Client: The target is an HTH cro/C1-type domain-containing protein from Betaproteobacteria: MTTQLGKELKKLRIDLGITLMGLSELVGLSPAFLSAIETGRKRVPDNFLDLLASKIPTVANDRQRFEVLINQARKEVRMPLESSNYQDAALATEFARRFSSLSTEEKSRLHSILGGK

The starting design is a 79-residue minibinder: SILSEEDKKELNDIGEDMDRFVDAEMESDNFRENPELMKMYRKIGKRIAKLFKKYKGLEKVGDDIYYFYYDLEEELKAQ

What does the site look like?

Consultant: On the target, it takes in the helical residues Arg13, Leu20, Met21, Ser24, Glu25, Pro31, Ala32, Phe33 and Ser35, and the loop residues Thr19, Gly28, Leu29, Ser30, Arg41, Lys42 and Arg43. Every structure and outcome here is computed, with no lab measurement behind it. The starting binder has no dependable placement on the target.

Client: How do you rate p.Tyr66Phe/p.Glu73Leu as a modification to the binder?

Consultant: Beneficial, by prediction, and it becomes the baseline. Both changes lie in the binder's third helix, and a defined pose appears. Phe66 rests against target Pro31 and Ala32, while Leu73 only grazes target Arg41. Those nonpolar partners plausibly suit a ring without a hydroxyl, but the two changes cannot be credited separately.

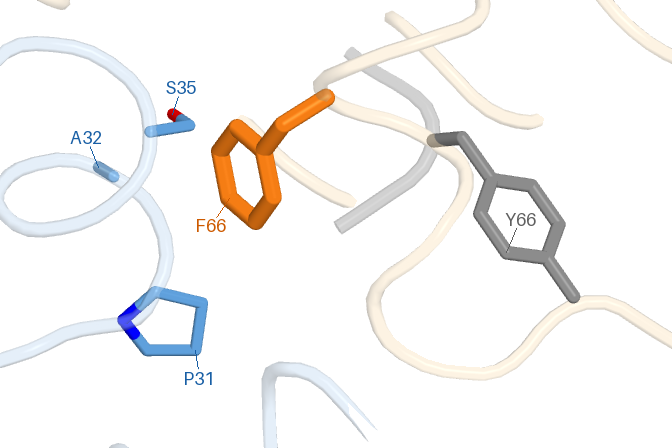
The p.Tyr66Phe change beside target Pro31, Ala32 and Ser35, with the old side chain gray, the new one orange and target residues blue. In every panel, a dashed line is a polar contact in that particular model; the text goes by what most predictions agree on, which may be fewer bonds.

Client: Is predicted binding diminished in the p.Glu25Arg/p.Glu74Gly variant?

Consultant: Yes, greatly. In the baseline, the binder's Glu25, in the first helix, hydrogen-bonds to both the side chain and backbone of target Ser30 and lies against Phe33. Its Glu74, in the third helix, touches target Met1. The variant has no reliable pose. Arginine cannot accept those hydrogen bonds and glycine can loosen a helix, so either may contribute.

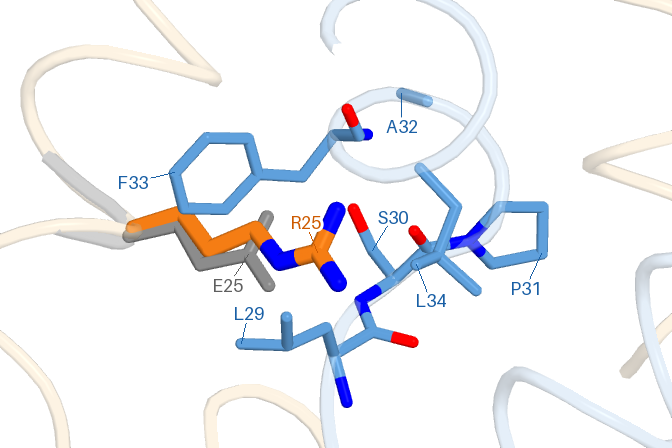
The p.Glu25Arg change near target Ser30 and Phe33, with the variant overlaid on the earlier design's pose.

Client: How would binding shift if the binder took on p.Glu25Met alone?

Consultant: It is predicted to weaken, and the placement again becomes uncertain. Methionine has similar reach and could still lie against target Phe33, but lacks the carboxylate that engages target Ser30. I infer that those hydrogen bonds help locate the binder.

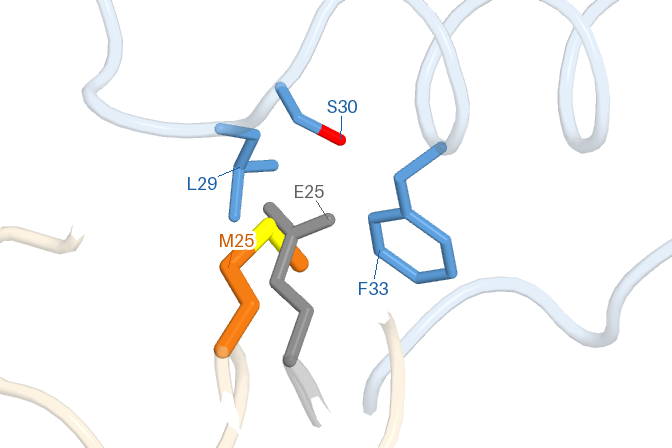
The p.Glu25Met change with target Leu29, Ser30 and Phe33.

Client: Describe the change in predicted affinity from p.Tyr67Asp.

Consultant: Predicted affinity rises sharply, making this the baseline. The binder's Tyr67, in the third helix, lies against target Leu20, Ser35 and Glu38, hydrogen-bonding to the last. Asp67 still touches Leu20, but also hydrogen-bonds to its backbone and forms a salt bridge with target Arg13. A short acid seems well matched to that pair of donors.

Other contacts rearrange too. Binder Met18, Met26 and Phe66 pick up target Ala32, Lys42 and Met21, respectively. Binder Phe21 and Phe66 leave target Ala32, and binder Arg32 leaves target Glu25.

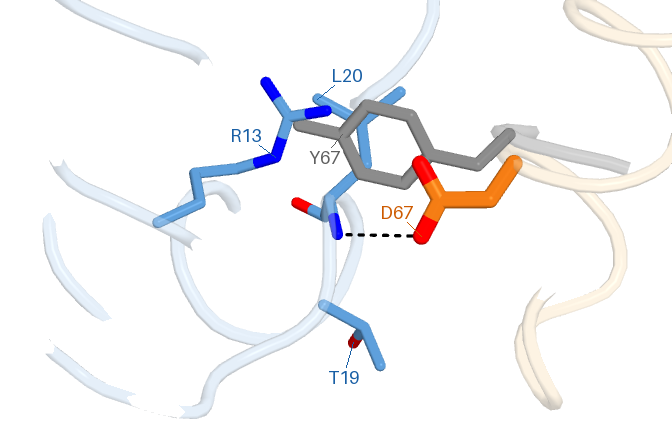
The p.Tyr67Asp change by target Arg13, Thr19 and Leu20, with the old binder overlaid on the new pose.

Client: How does p.Phe66Lys rate?

Consultant: Very harmful, according to the prediction. The binder's Phe66 covers target Met21 and Pro31, whereas Lys66 finds no lasting partner. The binder shifts, and its Tyr70 comes away from target Leu20 and Ser35. A flexible, charged side chain is probably a poor cover for this greasy patch.

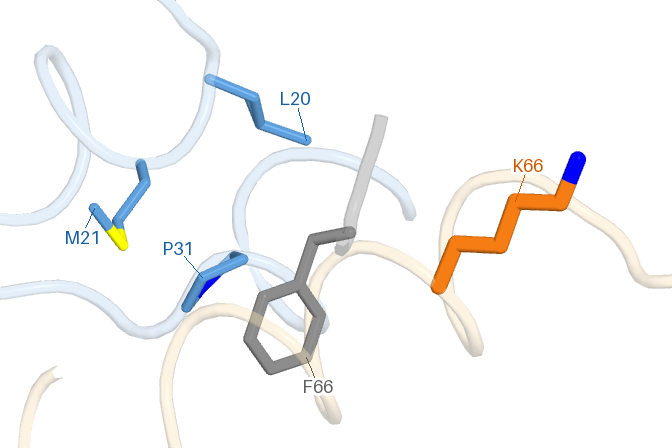
The p.Phe66Lys change with target Leu20, Met21 and Pro31.

Client: Does p.Asp19Ser diminish binding?

Consultant: Yes, the predicted loss is large. Asp19, in the binder's first helix, makes a salt bridge with target Lys42, which Ser19 reduces to a hydrogen bond. Binder Met26, Phe66 and Tyr70 lose target Lys42, Met21 and Leu20, respectively, and binder Asp67 ends up near the like charge of target Glu38. Binder Phe21 and Phe66 regain target Ala32, evidently without compensating. The negative charge at position 19 appears to matter.

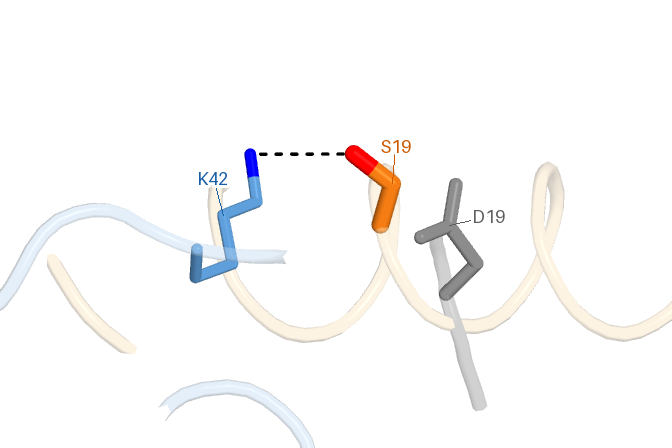
The p.Asp19Ser change beside target Lys42.

Client: What would p.Asp23Val/p.Glu25Thr do to binding?

Consultant: It is expected to weaken it severely. The binder's Asp23, also in the first helix, forms another salt bridge with target Lys42, and its Glu25 holds target Ser30. With both acids gone, no convincing pose remains. Valine cannot pair with a charge and threonine probably falls short of Ser30, though their shares of the loss are unknown.

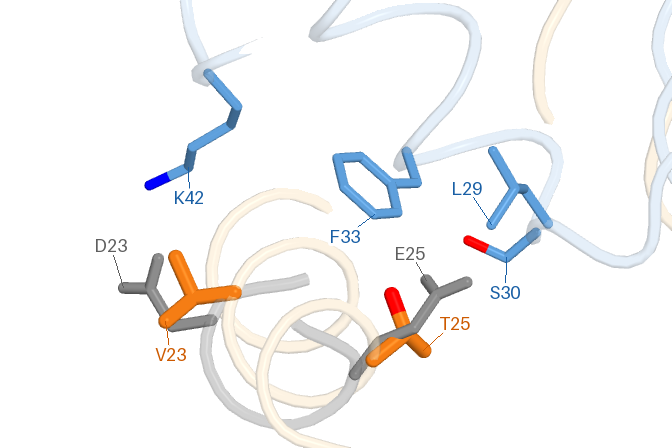
The p.Asp23Val/p.Glu25Thr changes near target Ser30, Phe33 and Lys42, with the variant overlaid on the earlier design's pose.

Client: What happens to predicted affinity with p.Val22Glu/p.Phe31His?

Consultant: It falls steeply. The binder's Val22, in the first helix, nestles against target Ala32, Phe33 and Lys42, and its loop residue Phe31 rests on target Leu29 and Ser30. The variant cannot be placed with confidence. Both changes make hydrophobic contact residues more polar, which may be the trouble.

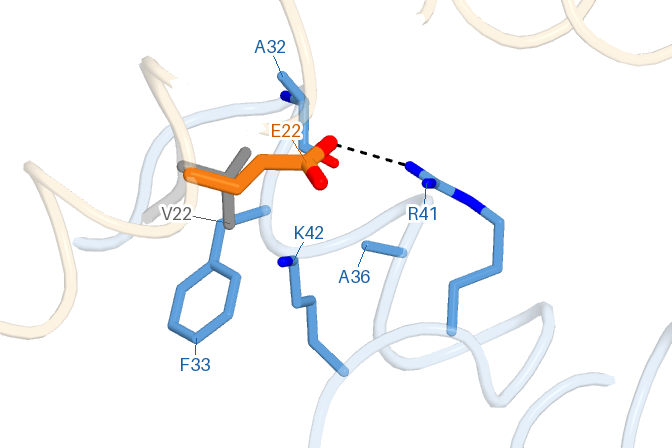
The p.Val22Glu change among target Ala32, Phe33 and Lys42.

Client: How would you rate p.Phe31Leu/p.Phe66Tyr?

Consultant: Strongly detrimental, as modelled, with no settled pose. The changes remove the binder's ring over target Leu29 and Ser30 and add a hydroxyl to its ring over target Met21 and Pro31. Either could spoil a close fit, and this pairing does not separate them.

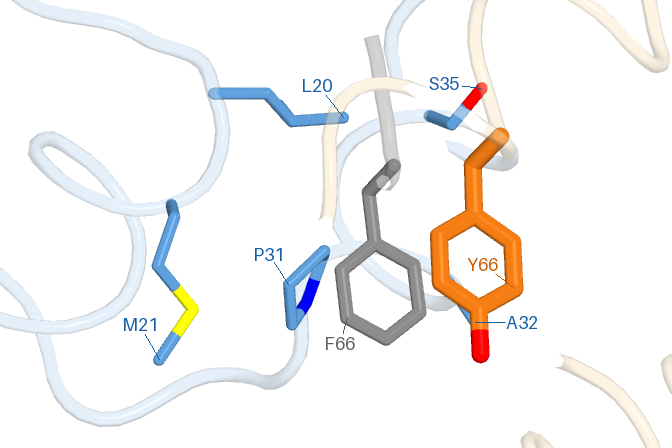
The p.Phe66Tyr change near target Met21, Pro31 and Ala32.

Client: Is binding diminished in the p.Tyr70Phe variant?

Consultant: No, it is predicted to be enhanced, and the change joins the baseline. Either ring at this position in the binder's third helix lies against target Leu20 and Ser35. The new contacts are elsewhere: the backbone of binder Asp63 hydrogen-bonds to target Thr19, which binder Asp67 now touches too. Dropping the hydroxyl may let the helix seat better, but the ring's own contacts do not explain the gain.

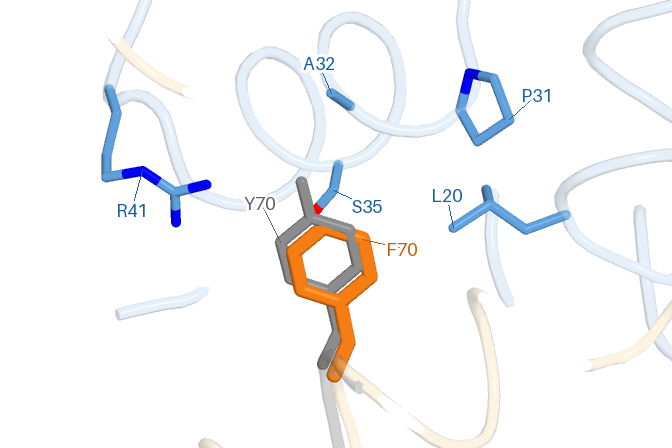
The p.Tyr70Phe change with target Leu20, Pro31 and Ser35.

Client: How would binding respond to p.Phe31Val?

Consultant: It is predicted to weaken greatly. The binder's Phe31 reaches target Leu29 and Ser30, but Val31 keeps no consistent contact. Binder Arg32 also loses its hydrogen bond to target Ser24, and binder Asp67 leaves target Thr19. As a single change, this suggests that being hydrophobic is not enough here and that the ring's size and shape count.

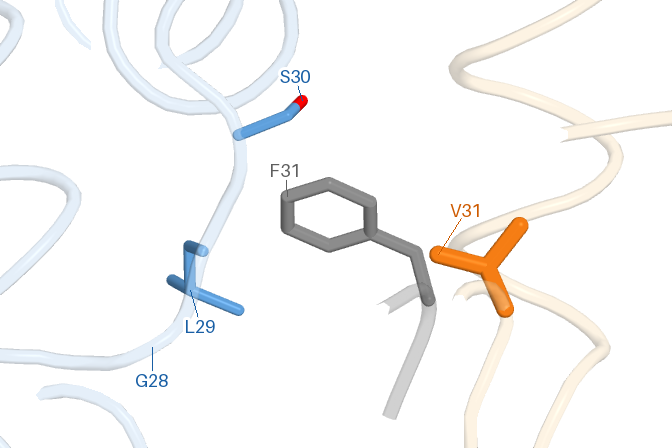
The p.Phe31Val change beside target Gly28, Leu29 and Ser30.

Client: Describe the effect of p.Phe21Leu/p.Glu25Val on predicted affinity.

Consultant: It drops a long way, and the pose becomes unreliable. Both first-helix binder residues meet target Ser30 in the baseline, Phe21 by packing and Glu25 by hydrogen bonds. Valine cannot make those bonds, which fits the other replacements of Glu25. The effect of Leu21 alone remains unknown.

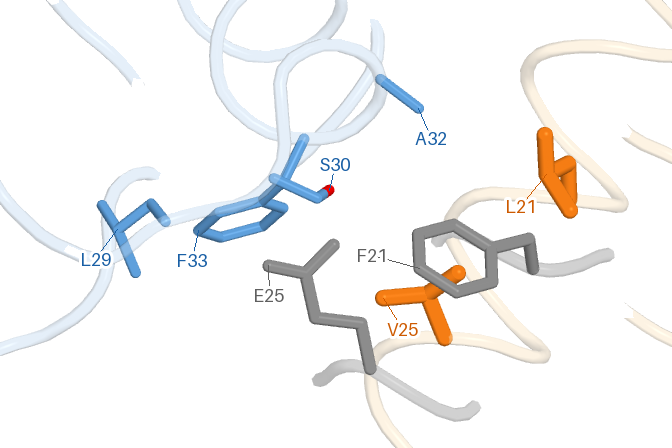
The p.Phe21Leu/p.Glu25Val changes around target Ser30, Ala32 and Phe33.

Client: What is your rating of p.Arg32Tyr/p.Phe66Tyr?

Consultant: Markedly harmful, the prediction says. In the binder's loop, Tyr32 keeps the hydrogen bond that Arg32 makes to target Ser24 and adds packing against target Ser24, Glu25 and Gly28. Binder Phe31 gains a backbone hydrogen bond to Gly28 as well. However, binder Tyr66 sits on target Pro31 and Ala32 instead of Met21 and Pro31. Both contacts with target Thr19 disappear, as does that of binder Met26 with target Lys42. Added contacts in one place may cost fit in another, though neither change can be singled out.

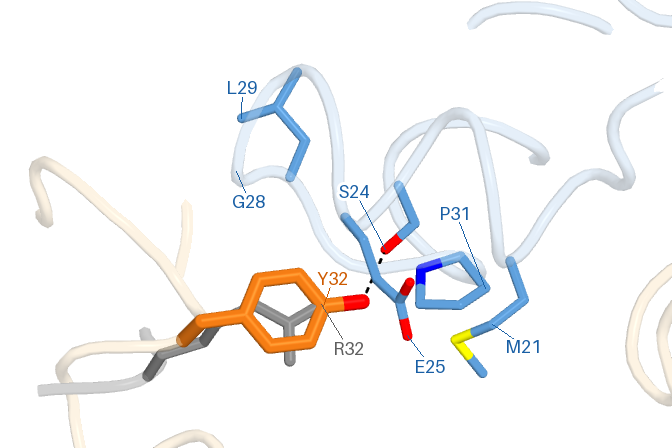
The p.Arg32Tyr change near target Ser24, Glu25 and Gly28.

Client: Does binding suffer with p.Val22Leu/p.Met26Glu?

Consultant: Yes, it is predicted to decline. In the binder's first helix, Leu22 keeps Val22's partners, target Ala32, Phe33 and Lys42. Glu26 touches Phe33 as Met26 does, but swaps packing on Lys42 for a salt bridge. The pose moves, binder Asp19 switches from target Lys42 to Arg41, and the contacts with target Thr19 go. The extra bulk or the competing acid could be displacing the binder.

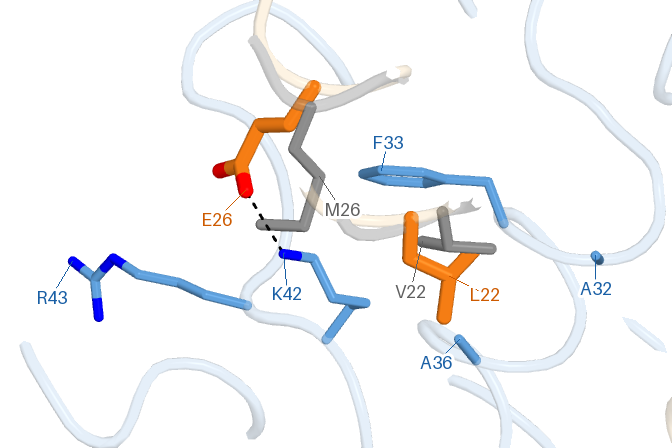
The p.Val22Leu/p.Met26Glu changes by target Ala32, Phe33 and Lys42.

Client: Which way would binding move with p.Phe21His/p.Phe31Leu?

Consultant: It is expected to become much weaker. Binder His21 loses Phe21's contact with target Ser30 and finds no stable replacement. In a shifted pose, binder Leu31 touches target Leu29, Phe33, Pro45 and Asn47 instead of Leu29 and Ser30, and binder Arg32 lets go of target Ser24. The two phenylalanines may together keep the binder aligned around Ser30.

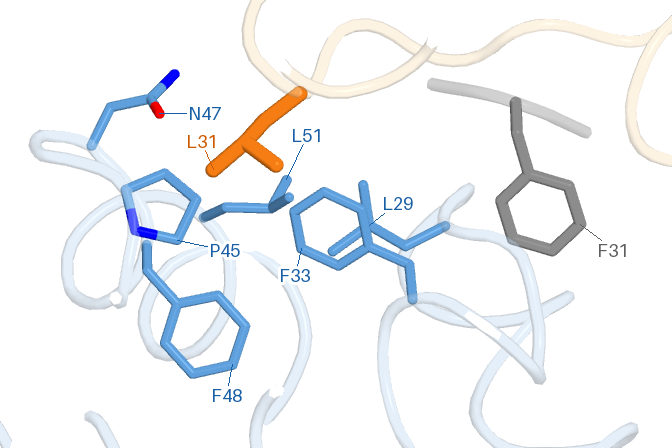
The p.Phe31Leu change near target Leu29, Phe33, Pro45 and Asn47, with the old binder overlaid on the new pose.

Client: How does predicted affinity change with p.Phe31Ile/p.Ile65Leu?

Consultant: It falls heavily. Binder Ile31 fails to hold Phe31's place on target Leu29 and Ser30. In the third helix, binder Ile65 only brushes target Met21, and Leu65 has no persistent contact. The links to target Ser24 and Thr19 are lost. The resemblance to p.Phe31Val points toward position 31, although Leu65 may contribute.

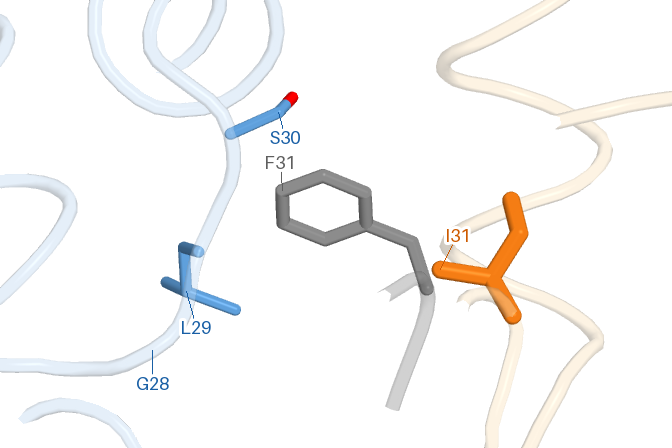
The p.Phe31Ile change beside target Gly28, Leu29 and Ser30.

Client: Which design comes out best overall?

Consultant: The one carrying p.Tyr66Phe/p.Tyr67Asp/p.Tyr70Phe/p.Glu73Leu, which has a confidently modelled interface and far better predicted binding than the start: SILSEEDKKELNDIGEDMDRFVDAEMESDNFRENPELMKMYRKIGKRIAKLFKKYKGLEKVGDDIFDFYFDLLEELKAQ

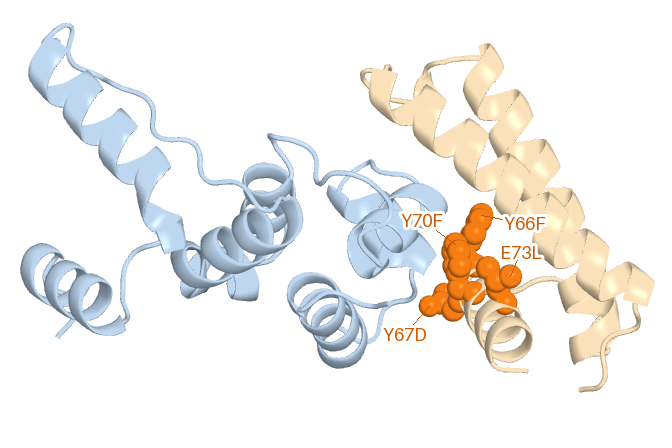
The whole final complex, with the target pale blue, the binder pale orange and side chains that differ from the start as orange spheres.

Client: So what does this target want from a binder?

Consultant: The predictions favor well-placed acids around hydrophobic packing. On the binder's first helix, Asp19 and Asp23 pair with target Lys42, and Glu25 hydrogen-bonds to target Ser30. Among them, Met18, Val22 and Met26 cover target Ala32 and Phe33, and Phe21 meets Ser30. The binder's loop needs Phe31 against target Leu29 and Ser30, with Arg32 reaching target Ser24. Its third helix does best with Phe66 on target Met21 and Pro31, Phe70 on target Leu20 and Ser35, and Asp67 engaging target Arg13 and the Leu20 backbone.

Single changes give the firmest support at binder positions 19, 25, 31, 66, 67 and 70. The predictions argue against removing the acids at 19 and 25, shrinking the ring at 31, putting lysine at 66 or keeping tyrosine at 67 or 70. They also caution against trusting a new salt bridge or extra packing when it comes at the expense of existing contacts.